The target is a NUDIX hydrolase from Actinomycetes, with the sequence MTDIVKRNARAILLDGDELVLIKRTKPDREPYWVSVGGGVEEEDATIEAALHREVFEELGGKLERAELVHLITDGLEGGVGVQHIFAARLESMDLAARTGTEFDKPERGGYEVVRVPFTAQAVRELNLMPPELAEFIATNTDAITSVLDTPIREA

The starting design is a 90-residue minibinder, with the sequence MAERRRLTDEEIDALVAIAHEIAELFPLAPGETRIIILTGDPVADFRRYLEELRANPPPPPANPAPPGSVRKYLTRDPDGNVVIQQKVRR

Predicted structure:
Amino acid sequence: MTDIVKRNARAILLDGDELVLIKRTKPDREPYWVSVGGGVEEEDATIEAALHREVFEELGGKLERAELVHLITDGLEGGVGVQHIFAARLESMDLAARTGTEFDKPERGGYEVVRVPFTAQAVRELNLMPPELAEFIATNTDAITSVLDTPIREA
Amino acid sequence: MAERRRLTDEEIDALVAIAHEIAELFPLAPGETRIIILTGDPVADFRRYLEELRANPPPPPANPAPPGSVRKYLTRDPDGNVVIQQKVRR
């Protein structure tokens, strides 16, 4: 039996034809880009609920739609960690309303919301972390768009 | 195109656990994929696939990655099938 000891929810977050990312700047490091998202907390009712919470915390944002498209798992001491990767469309964003605590803590470095074209070239030109997510996005831009444009049947 | 439904968190956890067991017992070479055909009960499909592998084990790959050096990926292809990949951590 494999124990899941860490869960994260992350969005391949589209706003129109653009991919919304967080640019991270820290002392003594090259800049890197990450998807919007973070750790699933005990209080989250579902993994998708954690994604909605993280989008609000980081962007003051609301999602129009989110669909699980990818999982990345790592072996960890005592079990596995799972990154739950959702394709998502942004309905709205209000950076003044965001509630994430990382914006109040300069020791955690800079956080900048950025938009890049949703293309393989634009994604591959970034130091997007982790590199496996970058490659998944770059090789699947059409499939990700198709998932978000295809109606889903409720279970 | 296969119908898409949302998986429950419990289903996702079960799929991850089974995929990890498959990857540990029957590792792929870096860059190889494993396709699992879904029939509407993904957890049962993954368990059946694991049982099939146990009954007819493939030969180990010539170049297996060391334990703990790989990430495992679960995705759906456009037809709705699940693809499992192992890639060496960078």
């Amino acid at each position: 039996m494999t124990d899941i000891v860490k869960r994260n929810a992350r969005a391949i977050l589209l706003d129109g034809d653009e991919l919304v990312l967080i640019k991270r700047t820290k002392p003594d490091r090259e800049p890197y880009w990450v998807s919007v998202g973070g750790g699933v907390e005990e209080e989250d009712a579902t993994i998708e609920a954690a994604l909605h919470r993280e989008v609000f915390e980081e962007l003051g944002g609301k999602l129009e739609r989110a669909e699980l498209v990818h999982l990345i798992t790592d072996g960890l001491e005592g079990g596995v960690g799972v990154q739950h990767i959702f394709a998502a469309r942004l309905e709205s964003m209000d950076l003044a309303a965001r509630t994430g605590t990382e914006f109040d803590k300069p020791e955690r470095g800079g956080y900048e919301v950025v938009r890049v074209p949703f293309t393989a070239q634009a994604v591959r030109e970034l130091n997007l972390m982790p590199p496996e997510l970058a490659e998944f996005i770059a090789t699947n831009t059409d499939a990700i768009t198709s998932v978000l444009d295809t109606p889903i049947r409720e279970a | 195109m296969a119908e898409r439904r949302r998986l429950t968190d419990e289903e996702i956890d079960a799929l991850v656990a089974i995929a990890h067991e498959i990857a540990e017992l029957f590792p792929l070479a870096p860059g190889e994929t494993r396709i699992i055909i879904l029939t509407g009960d993904p957890v049962a499909d993954f368990r059946r696939y694991l049982e099939e592998l146990r009954a007819n084990p493939p030969p180990p790959p010539a170049n297996p990655a060391p334990p703990g050096s790989v990430r495992k990926y679960l995705t759906r292809d456009p037809d709705g099938n699940v693809v499992i990949q192992q890639k060496v951590r960078r």

The site has two main parts. The binder's first helix lies across a patch that includes the target's N-terminus: binder Asp9 meets target Thr46 and Ile47, Ile12 rests on target Leu68 and Leu71, Asp13 pairs with target Arg7, and Val16 touches target Ile4 and Val82. Beside it, the binder's second strand makes backbone hydrogen bonds to target Leu71 and Thr73, while binder Arg71 forms salt bridges with target Asp74 and Glu132.

All structures and outcomes here are computed, with no affinity measurements behind them. Each round mutates the current lead, the best design so far, and is judged against it.

We begin with D13E/R90F. Binder Asp13 touches target Ile4 as well as Arg7, while Arg90, at the binder's C-terminus, has no steady contact. Where these mutations are made, predicted affinity falls steeply, and the starting design stays. The complex cannot be modelled with confidence, so there are no new contacts to interpret. Glutamate keeps the charge and its extra length may misplace it, but the phenylalanine could also be responsible.

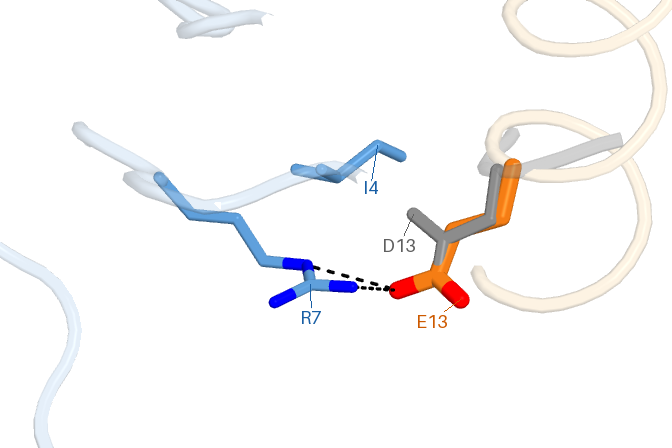
D13E with target Ile4 and Arg7, showing the old side chain in gray, the new one in orange and target residues in blue. Each close-up shows one of several predicted models, with close polar atoms joined by dashes; the text counts only contacts that most of the models share.

Next comes A17R/V82I/K87T. Ala17, on the binder's first helix, only grazes target Thr2, and the other two positions, on its third strand, make no lasting contact. The change is predicted to help binding, and all three mutations enter the lead. Arg17 lies against target Met1 and Ile4 and hydrogen-bonds to the backbone of Thr2, although it comes close to the like-charged Arg7. Its reach is a plausible source of the gain, but the round does not separate it from its companions.

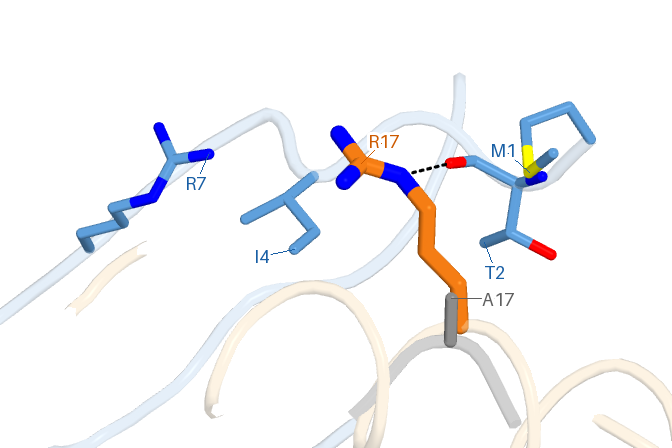
A17R with target Met1, Thr2, Ile4 and Arg7.

D13M/H20L alters two residues of the first helix: Asp13, the partner of target Arg7, and His20, which rests on target Thr2 and Val80. With these in place, the binder is expected to bind less well, and the lead is unchanged. Met13 touches target Arg7 but cannot pair with its charge, and Leu20 moves onto target Ile4. The lost salt bridge is a reasonable suspect, though either mutation could contribute.

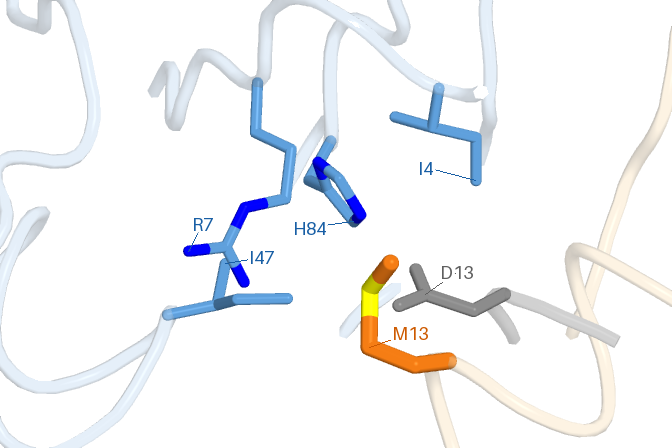
D13M with target Ile4, Arg7, Ile47 and His84.

In R4G/D13H/E21Q, Asp13 is replaced along with two peripheral binder residues: Arg4 brushes target Val147 and Arg153, and Glu21 brushes target Thr2. Grafting this set onto the current lead loosens its predicted grip, so it is dropped. Gly4 and Gln21 have no steady contacts. His13 touches target Ile4, Arg7 and His84 and hydrogen-bonds to the last, yet the salt bridge is gone, as is that between binder Arg71 and target Asp74. New contacts apparently need not compensate for lost charge pairs.

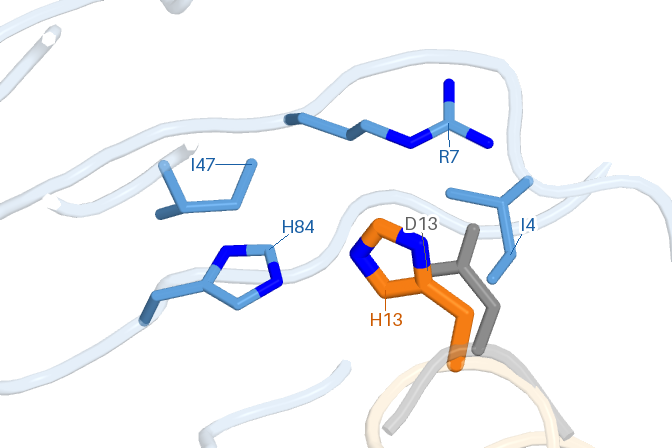
D13H with target Ile4, Arg7, Ile47 and His84.

R17W replaces the binder arginine that spans target Met1, Thr2 and Ile4. The modelled complex appears less stable than the current lead, and Arg17 stays. Of those partners, tryptophan keeps only Met1. Its large, rigid ring probably cannot follow the target's N-terminal segment as a flexible chain can.

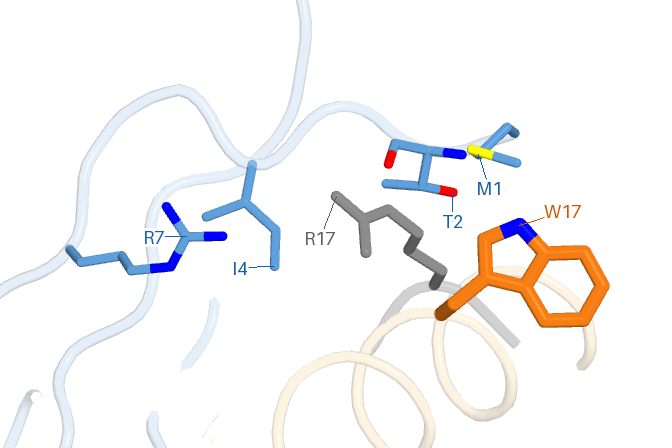
R17W with target Met1, Thr2, Ile4 and Arg7.

K72E reverses a charge on the binder's second strand, where Lys72 lies against target Thr73 and bonds to it through the backbone. Predicted affinity climbs, and Glu72 joins the lead. It keeps the same contacts, while its neighbor Arg71 gains contact with target Ile72 and a hydrogen bond to the backbone of Thr73. No new salt bridge explains the result; the glutamate may instead help the strand settle against the target.

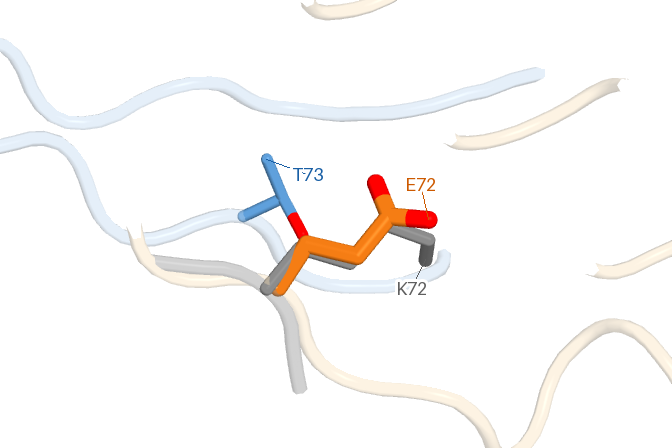
K72E with target Thr73.

Now consider D9L/T75M. Binder Asp9 touches target Ile47 and hydrogen-bonds to its backbone, while Thr75, on the second strand, lightly contacts target Val69, His70 and Phe136. The pair hurts predicted binding and is not kept. Leu9 still touches target Ile47, and Met75 lies on target His70. Leucine has no side-chain acceptor for a backbone NH, which may account for part of the loss.

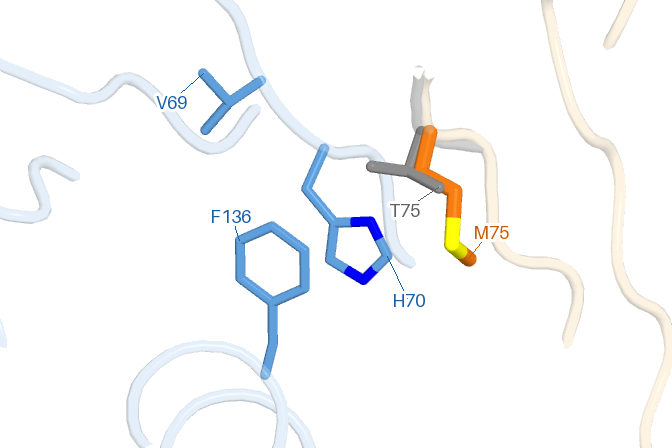
T75M with target Val69, His70 and Phe136.

E32Q/V83I falls on the binder's first and third strands, where neither residue holds a contact with the target. The resulting binder is expected to bind better and becomes the lead. The new side chains also stay off the interface, but binder Arg76 now makes a backbone hydrogen bond with target Val69, extending the strand pairing, and Pro78 touches target Ala143. The benefit is presumably indirect, through the binder's own sheet, and cannot be assigned to either mutation.

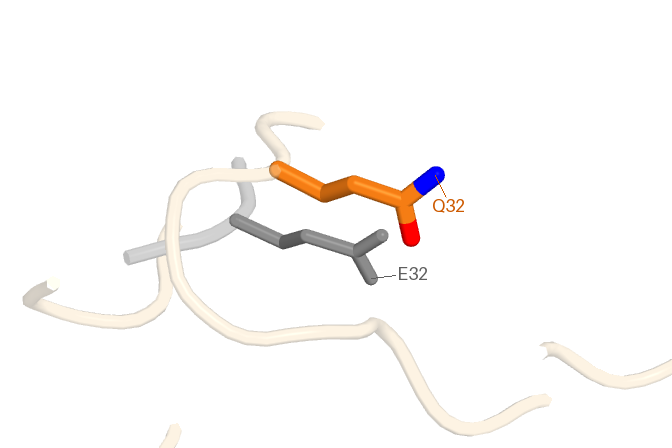
E32Q, with no target residue near enough to be drawn.

In E24P/Y73M, binder Glu24, on the first helix, barely reaches target Thr2, whereas Tyr73, on the second strand, sits against target His70, Ile72 and Glu132. These mutations greatly loosen the modelled grip and are discarded. The binder shifts, leaving Met73 on target His70 and Phe136 and Pro24 without a partner. Binder Arg71 loses its salt bridges, and Glu72 its backbone pairing with target Thr73. The aromatic ring may have held the strand in position, but proline can also disrupt a helix.

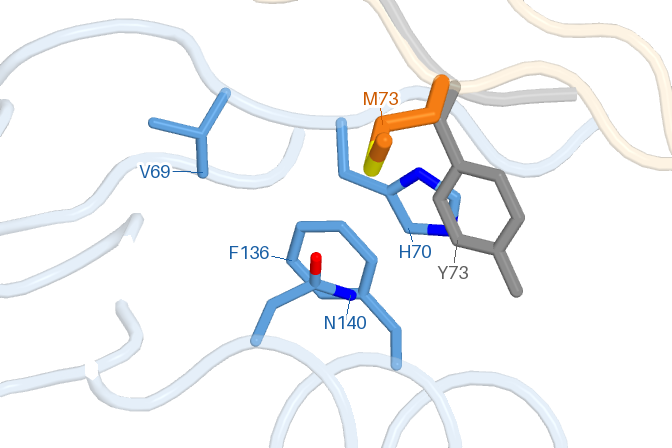
Y73M with target Val69, His70, Phe136 and Asn140, the old binder laid onto the new pose.

H20L/V70T changes the binder histidine that touches target Thr2 and Val80, plus a loop valine with no steady contact. The predicted complex appears more stable than the current lead, and both mutations are carried forward. Leu20 covers target Thr2, Asp3 and Val80, while Thr70 just reaches target Thr73. Binder Arg17 gains a salt bridge with target Asp3, and Glu24 meets target Met1, so leucine may seat the target's N-terminus better. Recall that H20L fared worse alongside D13M, which points to Met13 as the likelier problem there, although the backgrounds differ.

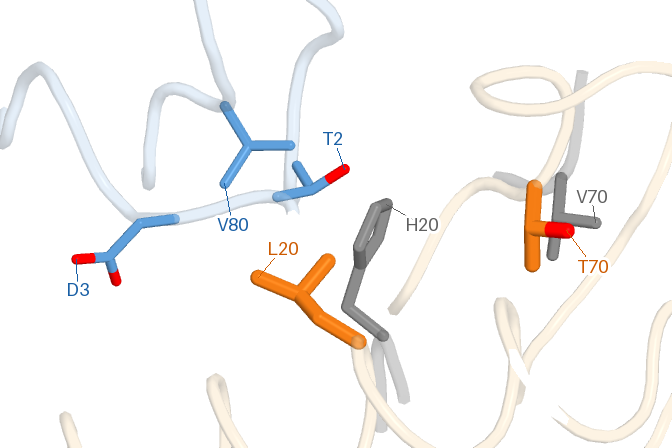
H20L/V70T with target Thr2, Asp3 and Val80.

L74R lies within the paired strand. Binder Leu74 rests on target Leu71, and its backbone bonds to target His70 and Leu71. Where arginine replaces it, computed affinity slips, so leucine remains. The binder moves, and Arg74 holds no steady contact at all. A charged side chain probably suits this hydrophobic spot poorly, and the backbone bonds are lost along with the packing.

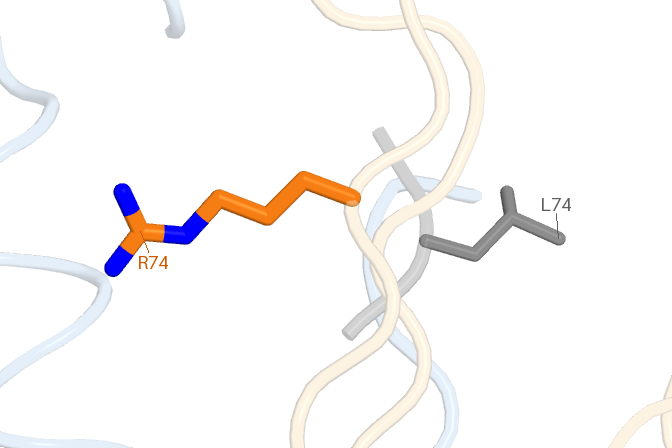
L74R, with the old binder laid onto the new pose and no target residue close enough to show.

A19L/I35E involves the binder's first helix and first strand, at positions with no lasting target contact. The change is predicted to hurt binding severely and is set aside. Neither new residue engages the target, and the small changes elsewhere do not explain so large a drop. Added bulk, or a charge in place of a hydrophobic residue, may disturb the binder's own fold.

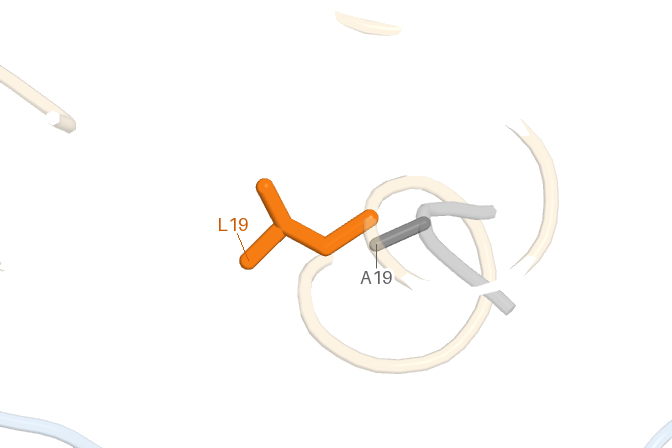
A19L, with no target residue within drawing range.

R17H returns to binder Arg17, which now pairs with target Asp3, touches Ile4 and remains near Arg7. With histidine in place, the binder is expected to bind about as well, and the lead keeps arginine. His17 retains the contact with target Ile4 but gives up both the salt bridge and the like-charge encounter. These effects may cancel, or the packing on Ile4, which tryptophan lost, may be what matters most.

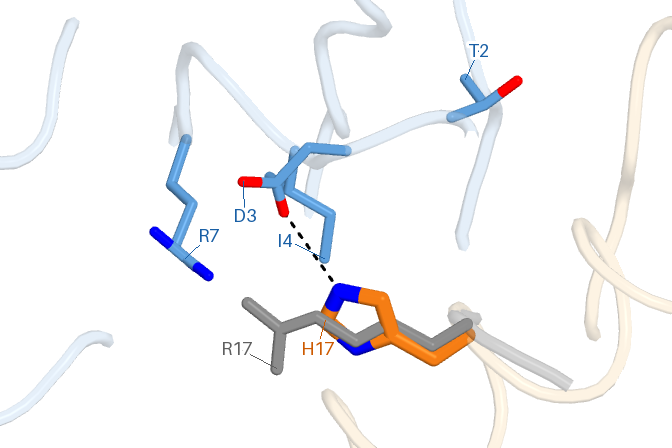
R17H with target Thr2, Asp3, Ile4 and Arg7.

For F46A/T75L, note that binder Thr75 now hydrogen-bonds to target His70 and touches Phe136, while Phe46, on the binder's second helix, has no steady target contact. Adding the pair weakens the predicted grip, and the lead stands. Leu75 touches both target residues but cannot make the hydrogen bond. Ala46 stays off the interface and may leave a cavity within the binder, so the cause is ambiguous.

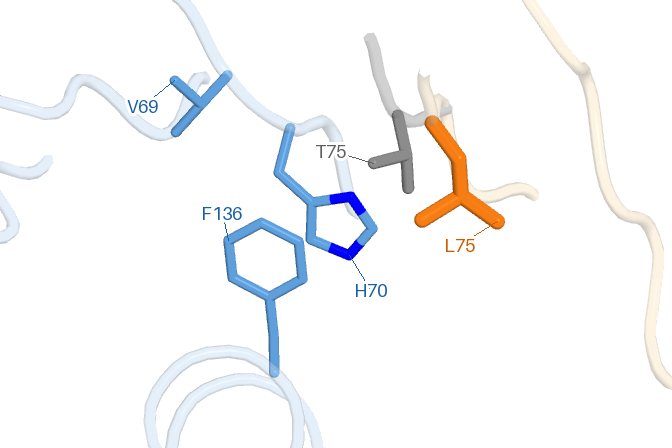
T75L with target Val69, His70 and Phe136.

T75Y changes that same threonine, beside target His70 and Phe136, on its own. The computed complex appears less stable, and Thr75 is retained. Tyrosine touches target His70 without the hydrogen bond and loses Phe136, while binder Tyr73 loses contact with target Glu132. Together with the methionine and leucine variants, this suggests a position suited to a small polar side chain.

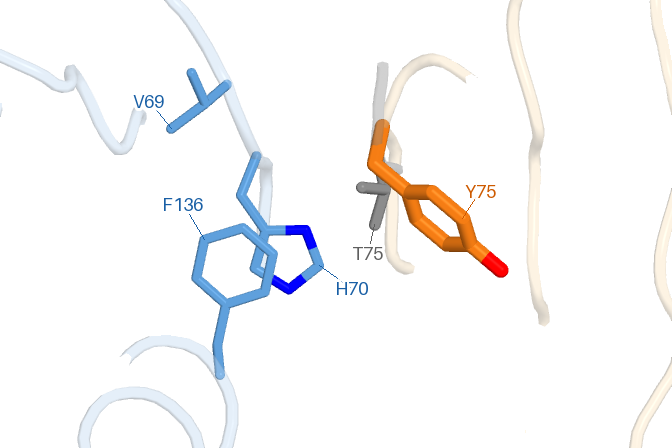
T75Y with target Val69, His70 and Phe136.

D9T/R17Q removes two charges from the first helix. Binder Asp9 touches target Thr46 and bonds to the backbone of Ile47, and Arg17 engages target Asp3 and Ile4. Predicted affinity drops sharply, and neither mutation is kept. Thr9 merely touches target Ile47, and Gln17 trades its contacts for a hydrogen bond to the backbone of target Thr2. Binder Glu72 also loses its backbone pairing with target Thr73. As with D9L, the bond to Ile47 disappears, but neither round isolates that loss.

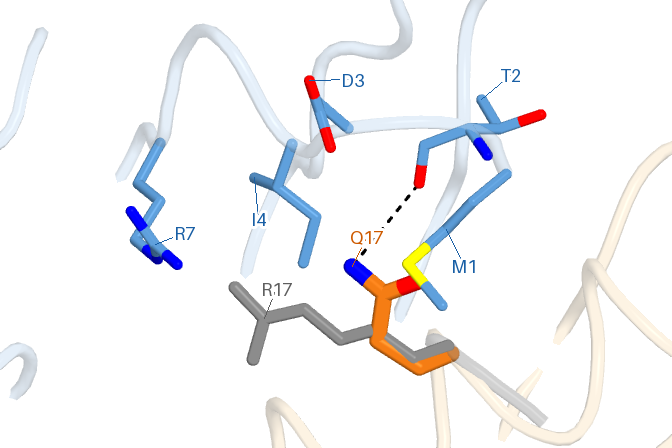
R17Q with target Met1, Thr2, Asp3, Ile4 and Arg7.

The best design overall carries A17R/H20L/E32Q/V70T/K72E/V82I/V83I/K87T. It is predicted to bind far better than the start, with a confidently modelled interface, and its sequence is MAERRRLTDEEIDALVRIALEIAELFPLAPGQTRIIILTGDPVADFRRYLEELRANPPPPPANPAPPGSTREYLTRDPDGNIIIQQTVRR

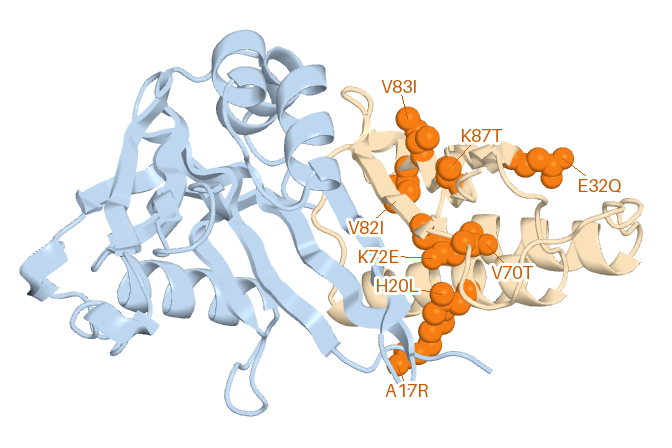
The final complex, with the target in pale blue, the binder in pale orange and side chains that differ from the start as orange spheres.

For this target, the predictions favor a helix and a paired strand working together. On the binder's helix, they favor aspartate at 9 for the backbone of target Ile47 and at 13 for target Arg7, though both were only ever replaced alongside other mutations. Binder Ile12 and Val16, never varied, supply hydrophobic packing. The target's N-terminus appears to suit arginine or histidine at 17, resting on its Ile4, and leucine at 20.

On the binder's strand, the predictions favor backbone pairing along target Val69 to Thr73. The supporting side chains are Arg71 facing target Asp74 and Glu132, glutamate over lysine at 72, probably tyrosine at 73, hydrophobic leucine at 74 against target Leu71, and a small polar threonine at 75 beside target His70. They argue against tryptophan at 17, arginine at 74 and bulk at 75, and for caution with helix prolines or drastic changes away from the interface, where the fold that presents these contacts may be at stake.